# Antibody substitutions against a YbaK domain protein

The target is a YbaK/aminoacyl-tRNA synthetase-associated domain-containing protein from Bacillota.

Target sequence: MDLAHPEWNAKNLFIRDDKKRHYYLISVKGDKRVDLKTFRKRYGLRALSFASENDLLTIMGLTPGSVTPLGLLNDADCKVHFYLDAEFVGNLIGVHPNDNTATVWLNADTLVNLIKAHGNDVDIVELNG

Starting antibody Fv, with each chain numbered sequentially: VH: QVQLQESGPGLVKPSETLSLTCTVSGFLVKDAVVHWVRQAPGKGLEWLGVIFGAVITEYNTPFTSRLTISVDTSKNQFSLKLSSVTAADTAVYYCARLGRKVLDHWGQGTLVTVSS VL: EIVLTQSPDFQSVTPKEKVTITCRASQSVKKILHWYQQKPDQSPKLLIKHATELVSGIPSRFSGSGSGTDFTLTINSLEAEDAATYYCQQGYRMQSTFGQGTKLEIK

Structure prediction before any mutation:
């Protein structure tokens, strides 16, 4: 797999709260770390952990290793809250199609607008890893 | 102000390709989700398909072999092509913008008649 | 495919009466069900979004209710200008569908 813009490839963290009622997708640059304890405190959330493989399949229609913000288009209930690292604003973001066959490069603003039109909540946030 | 307007030939011969353009203002096609809907005379609304910017398209099942929905980001336009048309394809064709799961802005529609 | 079935197909109504139109989905669409009004030679006009949310600028005599599979559009005191065809539409799935329509005429 060739990466045309490797520094803008995204890492996507599919997260749920401790009651398994609220779900989040956090997209950051591939080398960045996200501290979930700091994240939850900043945004007033419950305790967080990674969502299960079953959650990934049933909510986003994806398998492990293929997590992508484009999978939010399979979230008919719009239950996943999308958090995009502000570092992507004004730049390209690399995301995989649902079938994970290639990287699609689009403006981060475009991705945000398409997901909002689909119906998910989206926030652009500073994530200092 | 958000506006959409369909345009294209009013008359198309059977077996030919129907081609329509949706010209928009107030938003960029690359950032938008647009649906195409048609309505045969005296009939109800029929969903044709959707395009998410220049990224993903989805078509209504009966039309998958004949329908192409596309976008031209440089002209800020959406396009619809329907091949091998028959009289059953005579309809008013609409483009409509999606906003948070709902079609909140519609074009005025354009009538296409398929006739010899 | 999610099929939406409206009832009635047609209704002749007297002004100031309460009118109820129903939309039944073949499977749950949660609250992602919208109502449109269409007058002759016009494009559809959005009335109610997400089952119950009245769109800005639409008269308060219109209201929507329901979730899951059963939805209702209500016009509490019909006015002559409400003569039109009404459609429900689900946006729950990427492949959207419309109900067959309900035509209201004034007696």
């Amino acid at each position: 797999m060739d990466l045309a813009h490797p520094e803008w490839n995204a890492k996507n963290l599919f997260i749920r709260d401790d009651k398994k009622r609220h779900y989040y997708l956090i997209s950051v640059k591939g080398d960045k770390r996200v501290d979930l304890k700091t994240f939850r405190k900043r945004y007033g959330l419950r305790a967080l952990s990674f969502a299960s493989e079953n959650d990934l399949l049933t909510i986003m229609g994806l398998t492990p290793g293929s997590v992508t913000p484009l999978g939010l288009l399979n979230d008919a209930d719009c239950k996943v809250h999308f958090y995009l690292d502000a570092e992507f604003v004004g730049n390209l973001i690399g995301v995989h199609p649902n079938d994970n066959t290639a990287t699609v490069w689009l403006n981060a603003d475009t991705l945000v607008n398409l997901i909002k039109a689909h119906g998910n909540d989206v926030d652009i946030v500073e994530l200092n890893g | 102000q958000v506006q959409l307007q369909e345009s294209g030939p009013g008359l198309v011969k059977p077996s030919e390709t129907l081609s329509l353009t949706c010209t928009v203002s107030g938003f960029l096609v690359k950032d938008a989700v647009v649906h195409w809907v048609r309505q045969a005379p005296g009939k109800g609304l029929e969903w044709l398909g959707v395009i998410f910017g220049a990224v993903i398209t989805e078509y209504n099942t009966p039309f998958t072999s004949r329908l192409t929905i596309s976008v031209d980001t440089s002209k800020n336009q959406f396009s619809l092509k329907l091949s091998s048309v028959t009289a059953a394809d005579t309809a008013v064709y609409y483009c409509a913008r999606l906003g948070r799961k709902v079609l909140d802005h519609w074009g005025q529609g354009t009538l296409v008649t398929v006739s010899s | 495919e999610i099929v939406l079935t409206q009832s009635p197909d047609f209704q002749s109504v007297t002004p100031k009466e309460k009118v109820t139109i129903t939309c039944r989905a073949s499977q749950s669409v949660k609250k992602i069900l919208h109502w449109y009004q269409q007058k002759p030679d016009q494009s559809p006009k959005l009335l109610i979004k997400h089952a119950t949310e009245l769109v800005s600028g639409i008269p308060s005599r219109f209201s929507g209710s329901g979730s899951g599979t059963d939805f209702t559009l209500t016009i509490n005191s019909l006015e002559a200008e409400d003569a039109a065809t009404y459609y429900c539409q689900q946006g729950y799935r990427m492949q959207s569908t419309f109900g067959q329509g309900t035509k209201l005429e004034i007696k």

Every structure and every effect on binding described here is a computational prediction, not a measurement.

## Round 1: heavy V55E + R100K

Q: Does heavy V55E + R100K retain, exceed or fall short of the binding of the starting design, our reference?

A: It is predicted to fall far short. In the reference, heavy Val55 packs against target Leu70, while heavy Arg100 hydrogen-bonds to the target backbone at Ala117 and Gly119 and forms a salt bridge with Asp121. The variant has no reliable pose. A charge beside leucine may be costly, but neither substitution is isolated.

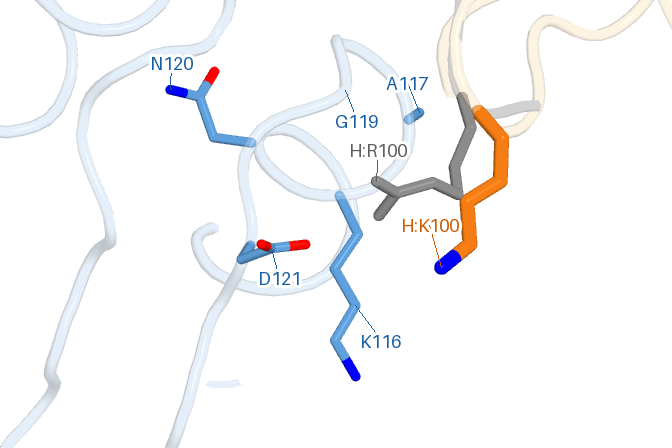
Heavy R100K, laid onto the reference pose near target Ala117, Gly119 and Asp121, with the old side chain gray, the new one orange and the target blue. Throughout, dashed lines are the polar contacts of just the one model drawn; some don't hold up in repeat predictions, and the text doesn't count them.

## Round 2: heavy L98M + R100E

Q: Does binding go down after heavy L98M + R100E?

A: No, predicted binding stays about level, and the reference stands. Heavy Leu98 rests against target Ala117, whereas Met98 only grazes Ala117 and His118. Heavy Glu100 loses arginine's contacts with target Gly119 and Asp121 but keeps the backbone bond to Ala117. Either the lost contacts matter little, or the substitutions offset each other.

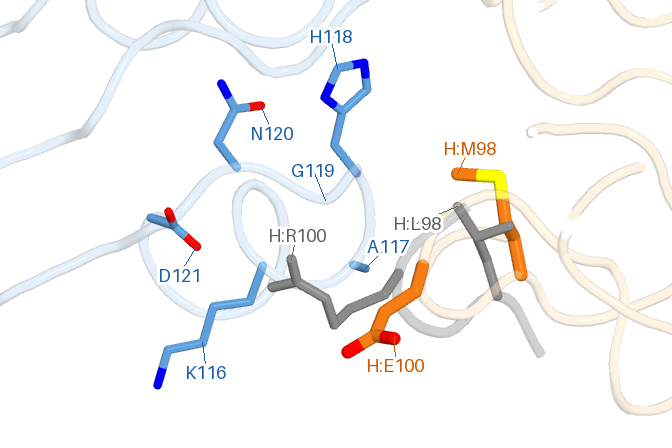
Heavy L98M + R100E beside target Ala117, His118, Gly119 and Asp121.

## Round 3: light Y92H

Q: Is light Y92H a gain or a loss for binding?

A: Seemingly a large loss, as modelled. Light Tyr92 lies against target Ala76 and Asp77 and hydrogen-bonds to Asp77. With histidine, the antibody cannot be placed confidently. The shorter side chain may be unable to supply both the packing and the bond.

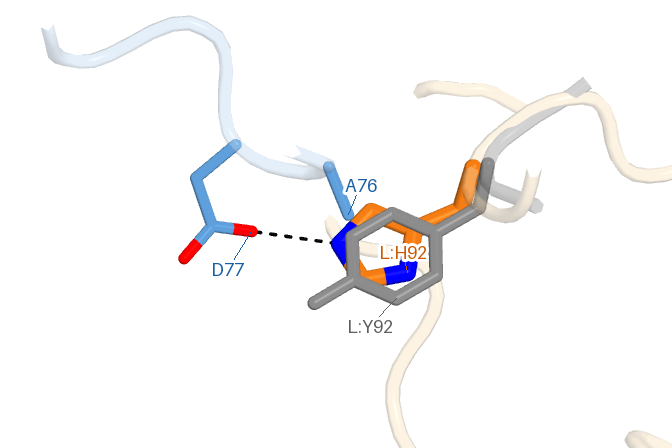
Light Y92H beside target Ala76 and Asp77.

## Round 4: heavy D31E

Q: Does heavy D31E match, beat or trail the reference?

A: It trails far behind in predicted binding. Heavy Asp31, in CDR-H1, hydrogen-bonds to Thr110 and packs against Asn113 on a target helix. Glutamate keeps the charge, yet the pose becomes uncertain, suggesting that side-chain length matters here.

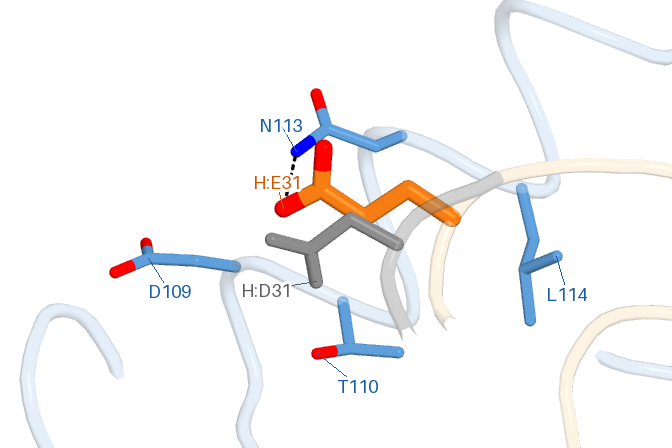
Heavy D31E near target Thr110 and Asn113.

## Round 5: light K30Y

Q: Does light K30Y lower binding?

A: Yes, computed binding drops sharply. Light Lys30, in CDR-L1, forms a salt bridge with target Asp77. Tyrosine removes the charge and adds a bulky ring that may fit poorly beside this target loop. Without a dependable pose, the cause stays open.

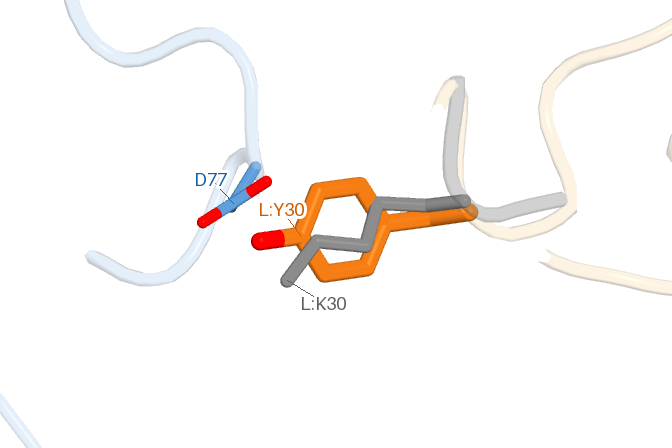
Light K30Y, overlaid on the reference pose beside target Asp77.

## Round 6: light Y92L

Q: Would you call light Y92L a gain or a loss?

A: A large predicted loss, with no trustworthy pose. Leucine is hydrophobic, but it lacks the flat ring and hydroxyl with which tyrosine presumably holds target Ala76 and Asp77.

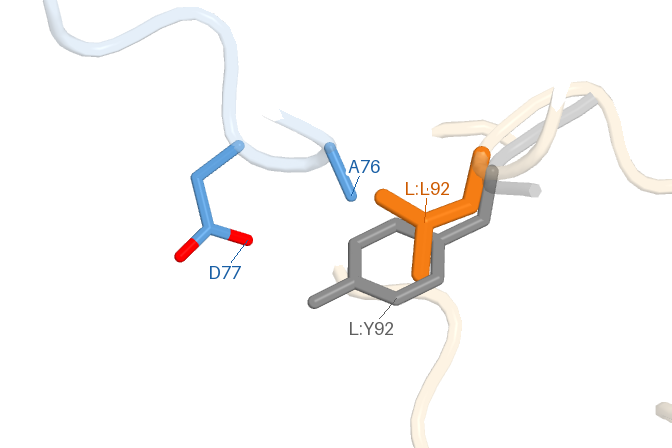
Light Y92L, laid onto the reference pose near target Ala76 and Asp77.

## Round 7: heavy D31S

Q: Does heavy D31S retain, exceed or fall short of the reference's binding?

A: It is expected to fall far short, and its placement is unresolved. Serine can hydrogen-bond, but it is uncharged and perhaps too short to replace aspartate against target Thr110 and Asn113. Together with heavy D31E, this suggests a need for aspartate's particular geometry.

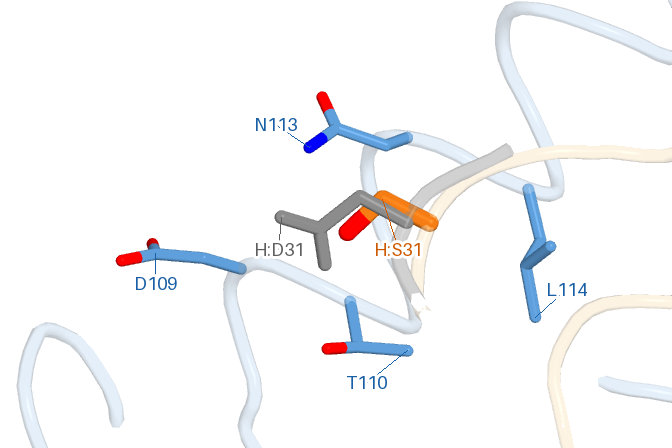
Heavy D31S near target Thr110 and Asn113.

## Round 8: light Y92K

Q: After light Y92K, does binding go down?

A: Yes, steeply, in the prediction. Lysine could in principle pair with target Asp77, but no convincing complex emerges. An opposite charge apparently cannot replace tyrosine's packing and hydrogen bond.

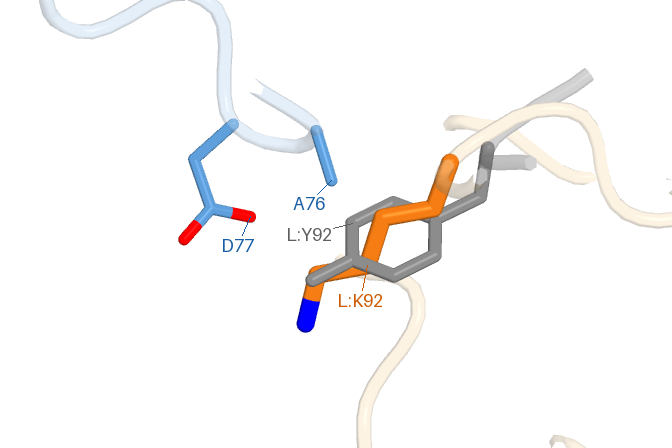
Light Y92K beside target Ala76 and Asp77.

## Round 9: heavy K30I + R100I

Q: Is heavy K30I + R100I a gain or a loss?

A: A large computed loss. Isoleucine's side chain can reproduce neither the hydrogen bond from heavy Lys30 to target Thr110 nor the salt bridge from heavy Arg100 to target Asp121. Its branching might also strain CDR-H3, but the pose is uncertain and neither substitution can be blamed alone.

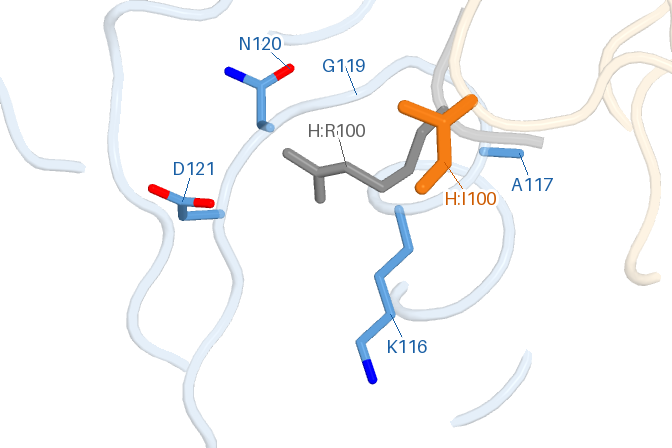
Heavy R100I near target Ala117, Gly119 and Asp121.

## Round 10: heavy V33E + light K30T

Q: Does heavy V33E + light K30T equal, surpass or trail the reference?

A: It is predicted to trail badly, with no settled pose. Heavy Val33 packs against target Ala117, a nonpolar spot that probably suits glutamate poorly. The light-chain salt bridge to target Asp77 is removed too, so the effects cannot be separated.

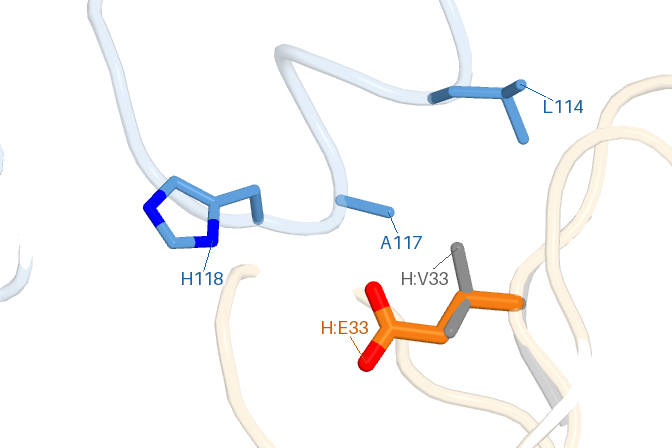
Heavy V33E, overlaid on the reference pose near target Leu114, Ala117 and His118.

## Round 11: heavy K30Y

Q: Does heavy K30Y weaken binding?

A: No, modelled binding stays about level, and the reference is kept. Lysine's hydrogen bond to target Thr110 gives way to faint tyrosine contacts with Thr110 and Leu114. That bond therefore looks dispensable.

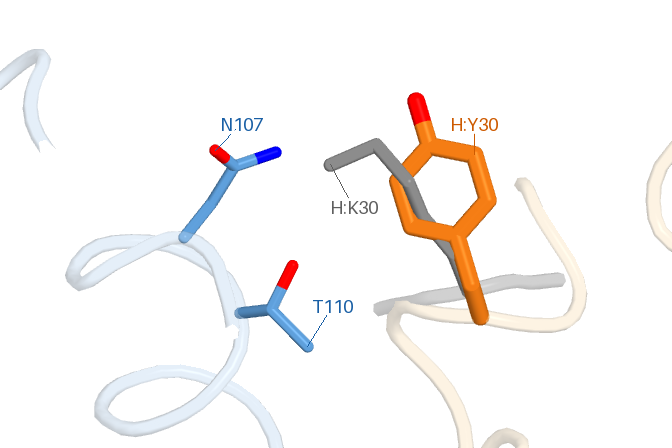
Heavy K30Y near target Asn107 and Thr110.

## Round 12: heavy R100S + light Y92M

Q: Would you expect a gain or a loss from heavy R100S + light Y92M?

A: The prediction is a large loss, without a reliable complex. Serine gives up the charge that pairs with target Asp121, and methionine lacks the ring and hydroxyl that meet target Ala76 and Asp77. Earlier rounds make losing light Tyr92 a plausible cause, though this pair does not isolate it.

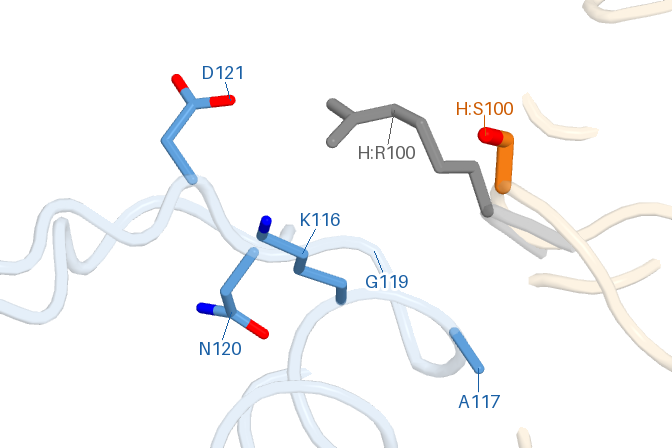
Heavy R100S, laid onto the reference pose near target Ala117, Gly119 and Asp121.

## Round 13: heavy R100Q + K101H

Q: Does heavy R100Q + K101H retain, exceed or fall short of the reference's binding?

A: It falls far short, as computed, and cannot be positioned with confidence. Heavy Lys101 packs against target Cys78 and His118 and bonds to the backbones of Ala76 and Ala117. Histidine probably lacks that reach, although the loss of heavy Arg100 may also contribute.

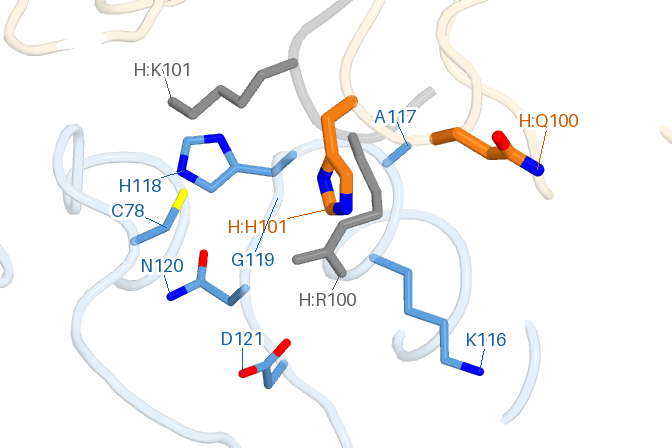
Heavy R100Q + K101H, overlaid on the reference pose near target Cys78, Ala117, His118 and Asp121.

## Round 14: light K30S

Q: Does binding go down after light K30S?

A: No, predicted binding goes up instead, and this variant becomes the reference. The salt bridge to target Asp77 is gone, and serine only brushes that residue. The contacts do not explain the gain, but the contrast with tyrosine suggests that a small side chain fits more easily here.

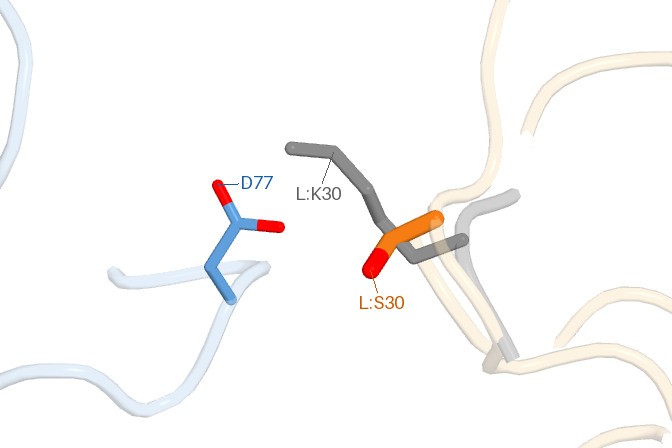
Light K30S beside target Asp77.

## Round 15: heavy L98M

Q: Is heavy L98M a gain or a loss?

A: A large predicted gain, and it joins light K30S in the reference. Both the preceding reference's leucine and the new methionine only skim target Ala117 and His118. Nearby, however, heavy Lys101 trades its hydrogen bond to the target's Ala76 backbone for one to His118. Flexible, unbranched methionine may let CDR-H3 settle differently. Heavy R100E might have masked this benefit in round 2, though the light chain also differs between the rounds.

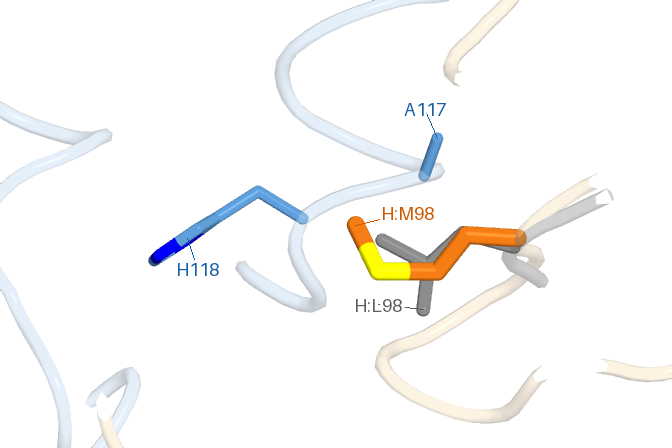
Heavy L98M beside target Ala117 and His118.

## Round 16: heavy F52Y + light Y92L

Q: Does heavy F52Y + light Y92L match, beat or trail the reference?

A: It trails by a wide margin in modelled binding. Heavy Tyr52 keeps phenylalanine's packing against target Leu73 and His118 and adds a hydrogen bond to His118, while heavy Lys101 loses its own bond to that residue. Light Leu92 scarcely reaches target Ala76 and Asp77, and the bond to Asp77 disappears. Round 6 points to light Y92L as a likely cause, leaving the effect of heavy F52Y alone unknown.

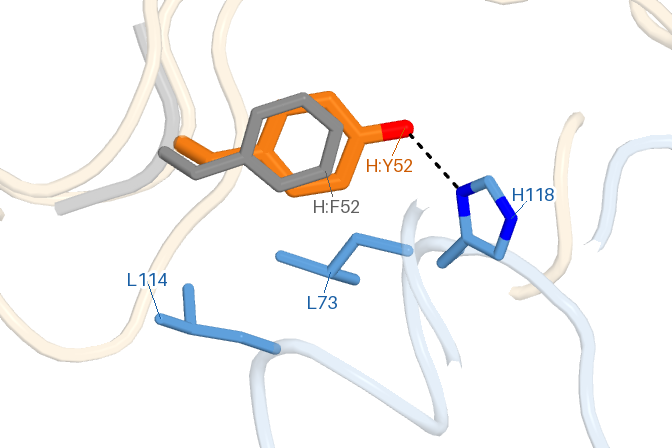
Heavy F52Y near target Leu73, Leu114 and His118.

## Round 17: heavy K30I + G99D

Q: Does heavy K30I + G99D reduce binding?

A: No, computed binding rises, and both substitutions are carried forward. Heavy Ile30 replaces the hydrogen bond to target Thr110 with glancing contacts to Thr110 and Leu114. Heavy Asp99 grazes target Lys116 as well as Ala117, which glycine already brushes, and heavy Arg100 loses its bond to target Gly119. Attraction between the new aspartate and target Lys116 may help, but no salt bridge appears and neither substitution earns the credit alone.

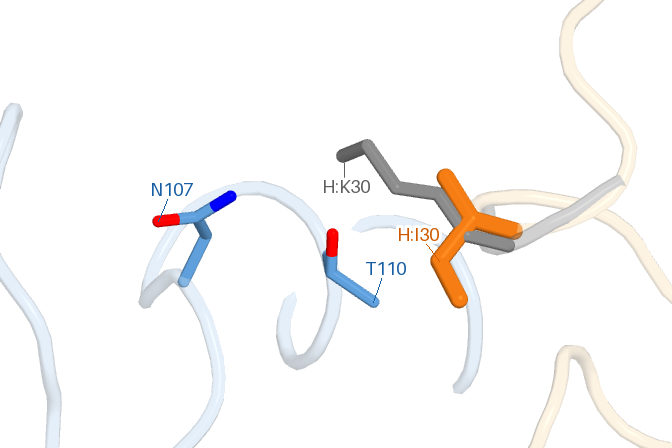
Heavy K30I near target Asn107 and Thr110.

## The resulting design and what the target favors

The best design combines light K30S with heavy K30I + L98M + G99D. It has a confidently modelled interface and is predicted to bind far better than the start.

Its sequence: VH: QVQLQESGPGLVKPSETLSLTCTVSGFLVIDAVVHWVRQAPGKGLEWLGVIFGAVITEYNTPFTSRLTISVDTSKNQFSLKLSSVTAADTAVYYCARMDRKVLDHWGQGTLVTVSS VL: EIVLTQSPDFQSVTPKEKVTITCRASQSVSKILHWYQQKPDQSPKLLIKHATELVSGIPSRFSGSGSGTDFTLTINSLEAEDAATYYCQQGYRMQSTFGQGTKLEIK

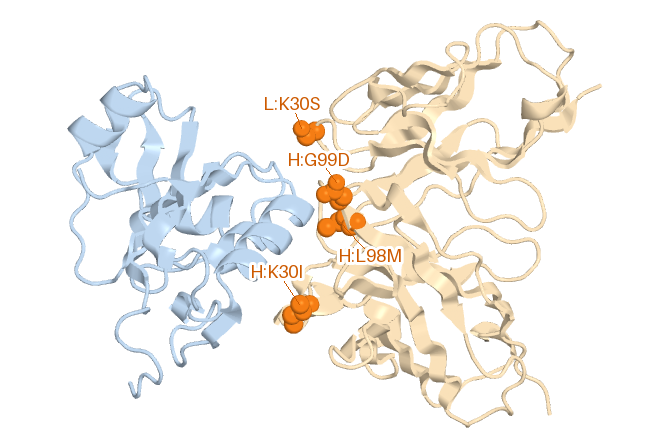
The whole final complex, with the target pale blue, the antibody pale orange and the side chains that differ from the start as orange spheres.

The predictions favor a binder that grips both the target's Ala76 to Cys78 loop and its Thr110 to His118 helix. The clearest preferences are tyrosine at light 92, packing and bonding at the loop, and aspartate at heavy 31, bonding to the helix. Heavy Lys101 spans the two regions with its long side chain, and both it and heavy Arg100 make backbone bonds to target Ala117.

Nonpolar side chains complete the modelled interface, though none is tested alone: heavy Val33 on target Ala117, heavy Phe52 on target Leu73 and His118, heavy Val55 on target Leu70 and Leu114, and light Met94 on target Leu73.

Where contact is slight, the predictions favor small serine at light 30, flexible methionine at heavy 98, and heavy Ile30 together with Asp99. They disfavor replacing light Tyr92 or heavy Asp31, even with similar residues, and placing a bulky ring at light 30. Paired substitutions also caution, less firmly, against glutamate at heavy 33 or 55 and histidine at heavy 101. A salt bridge need not be preserved for its own sake: the best design keeps neither of the starting two.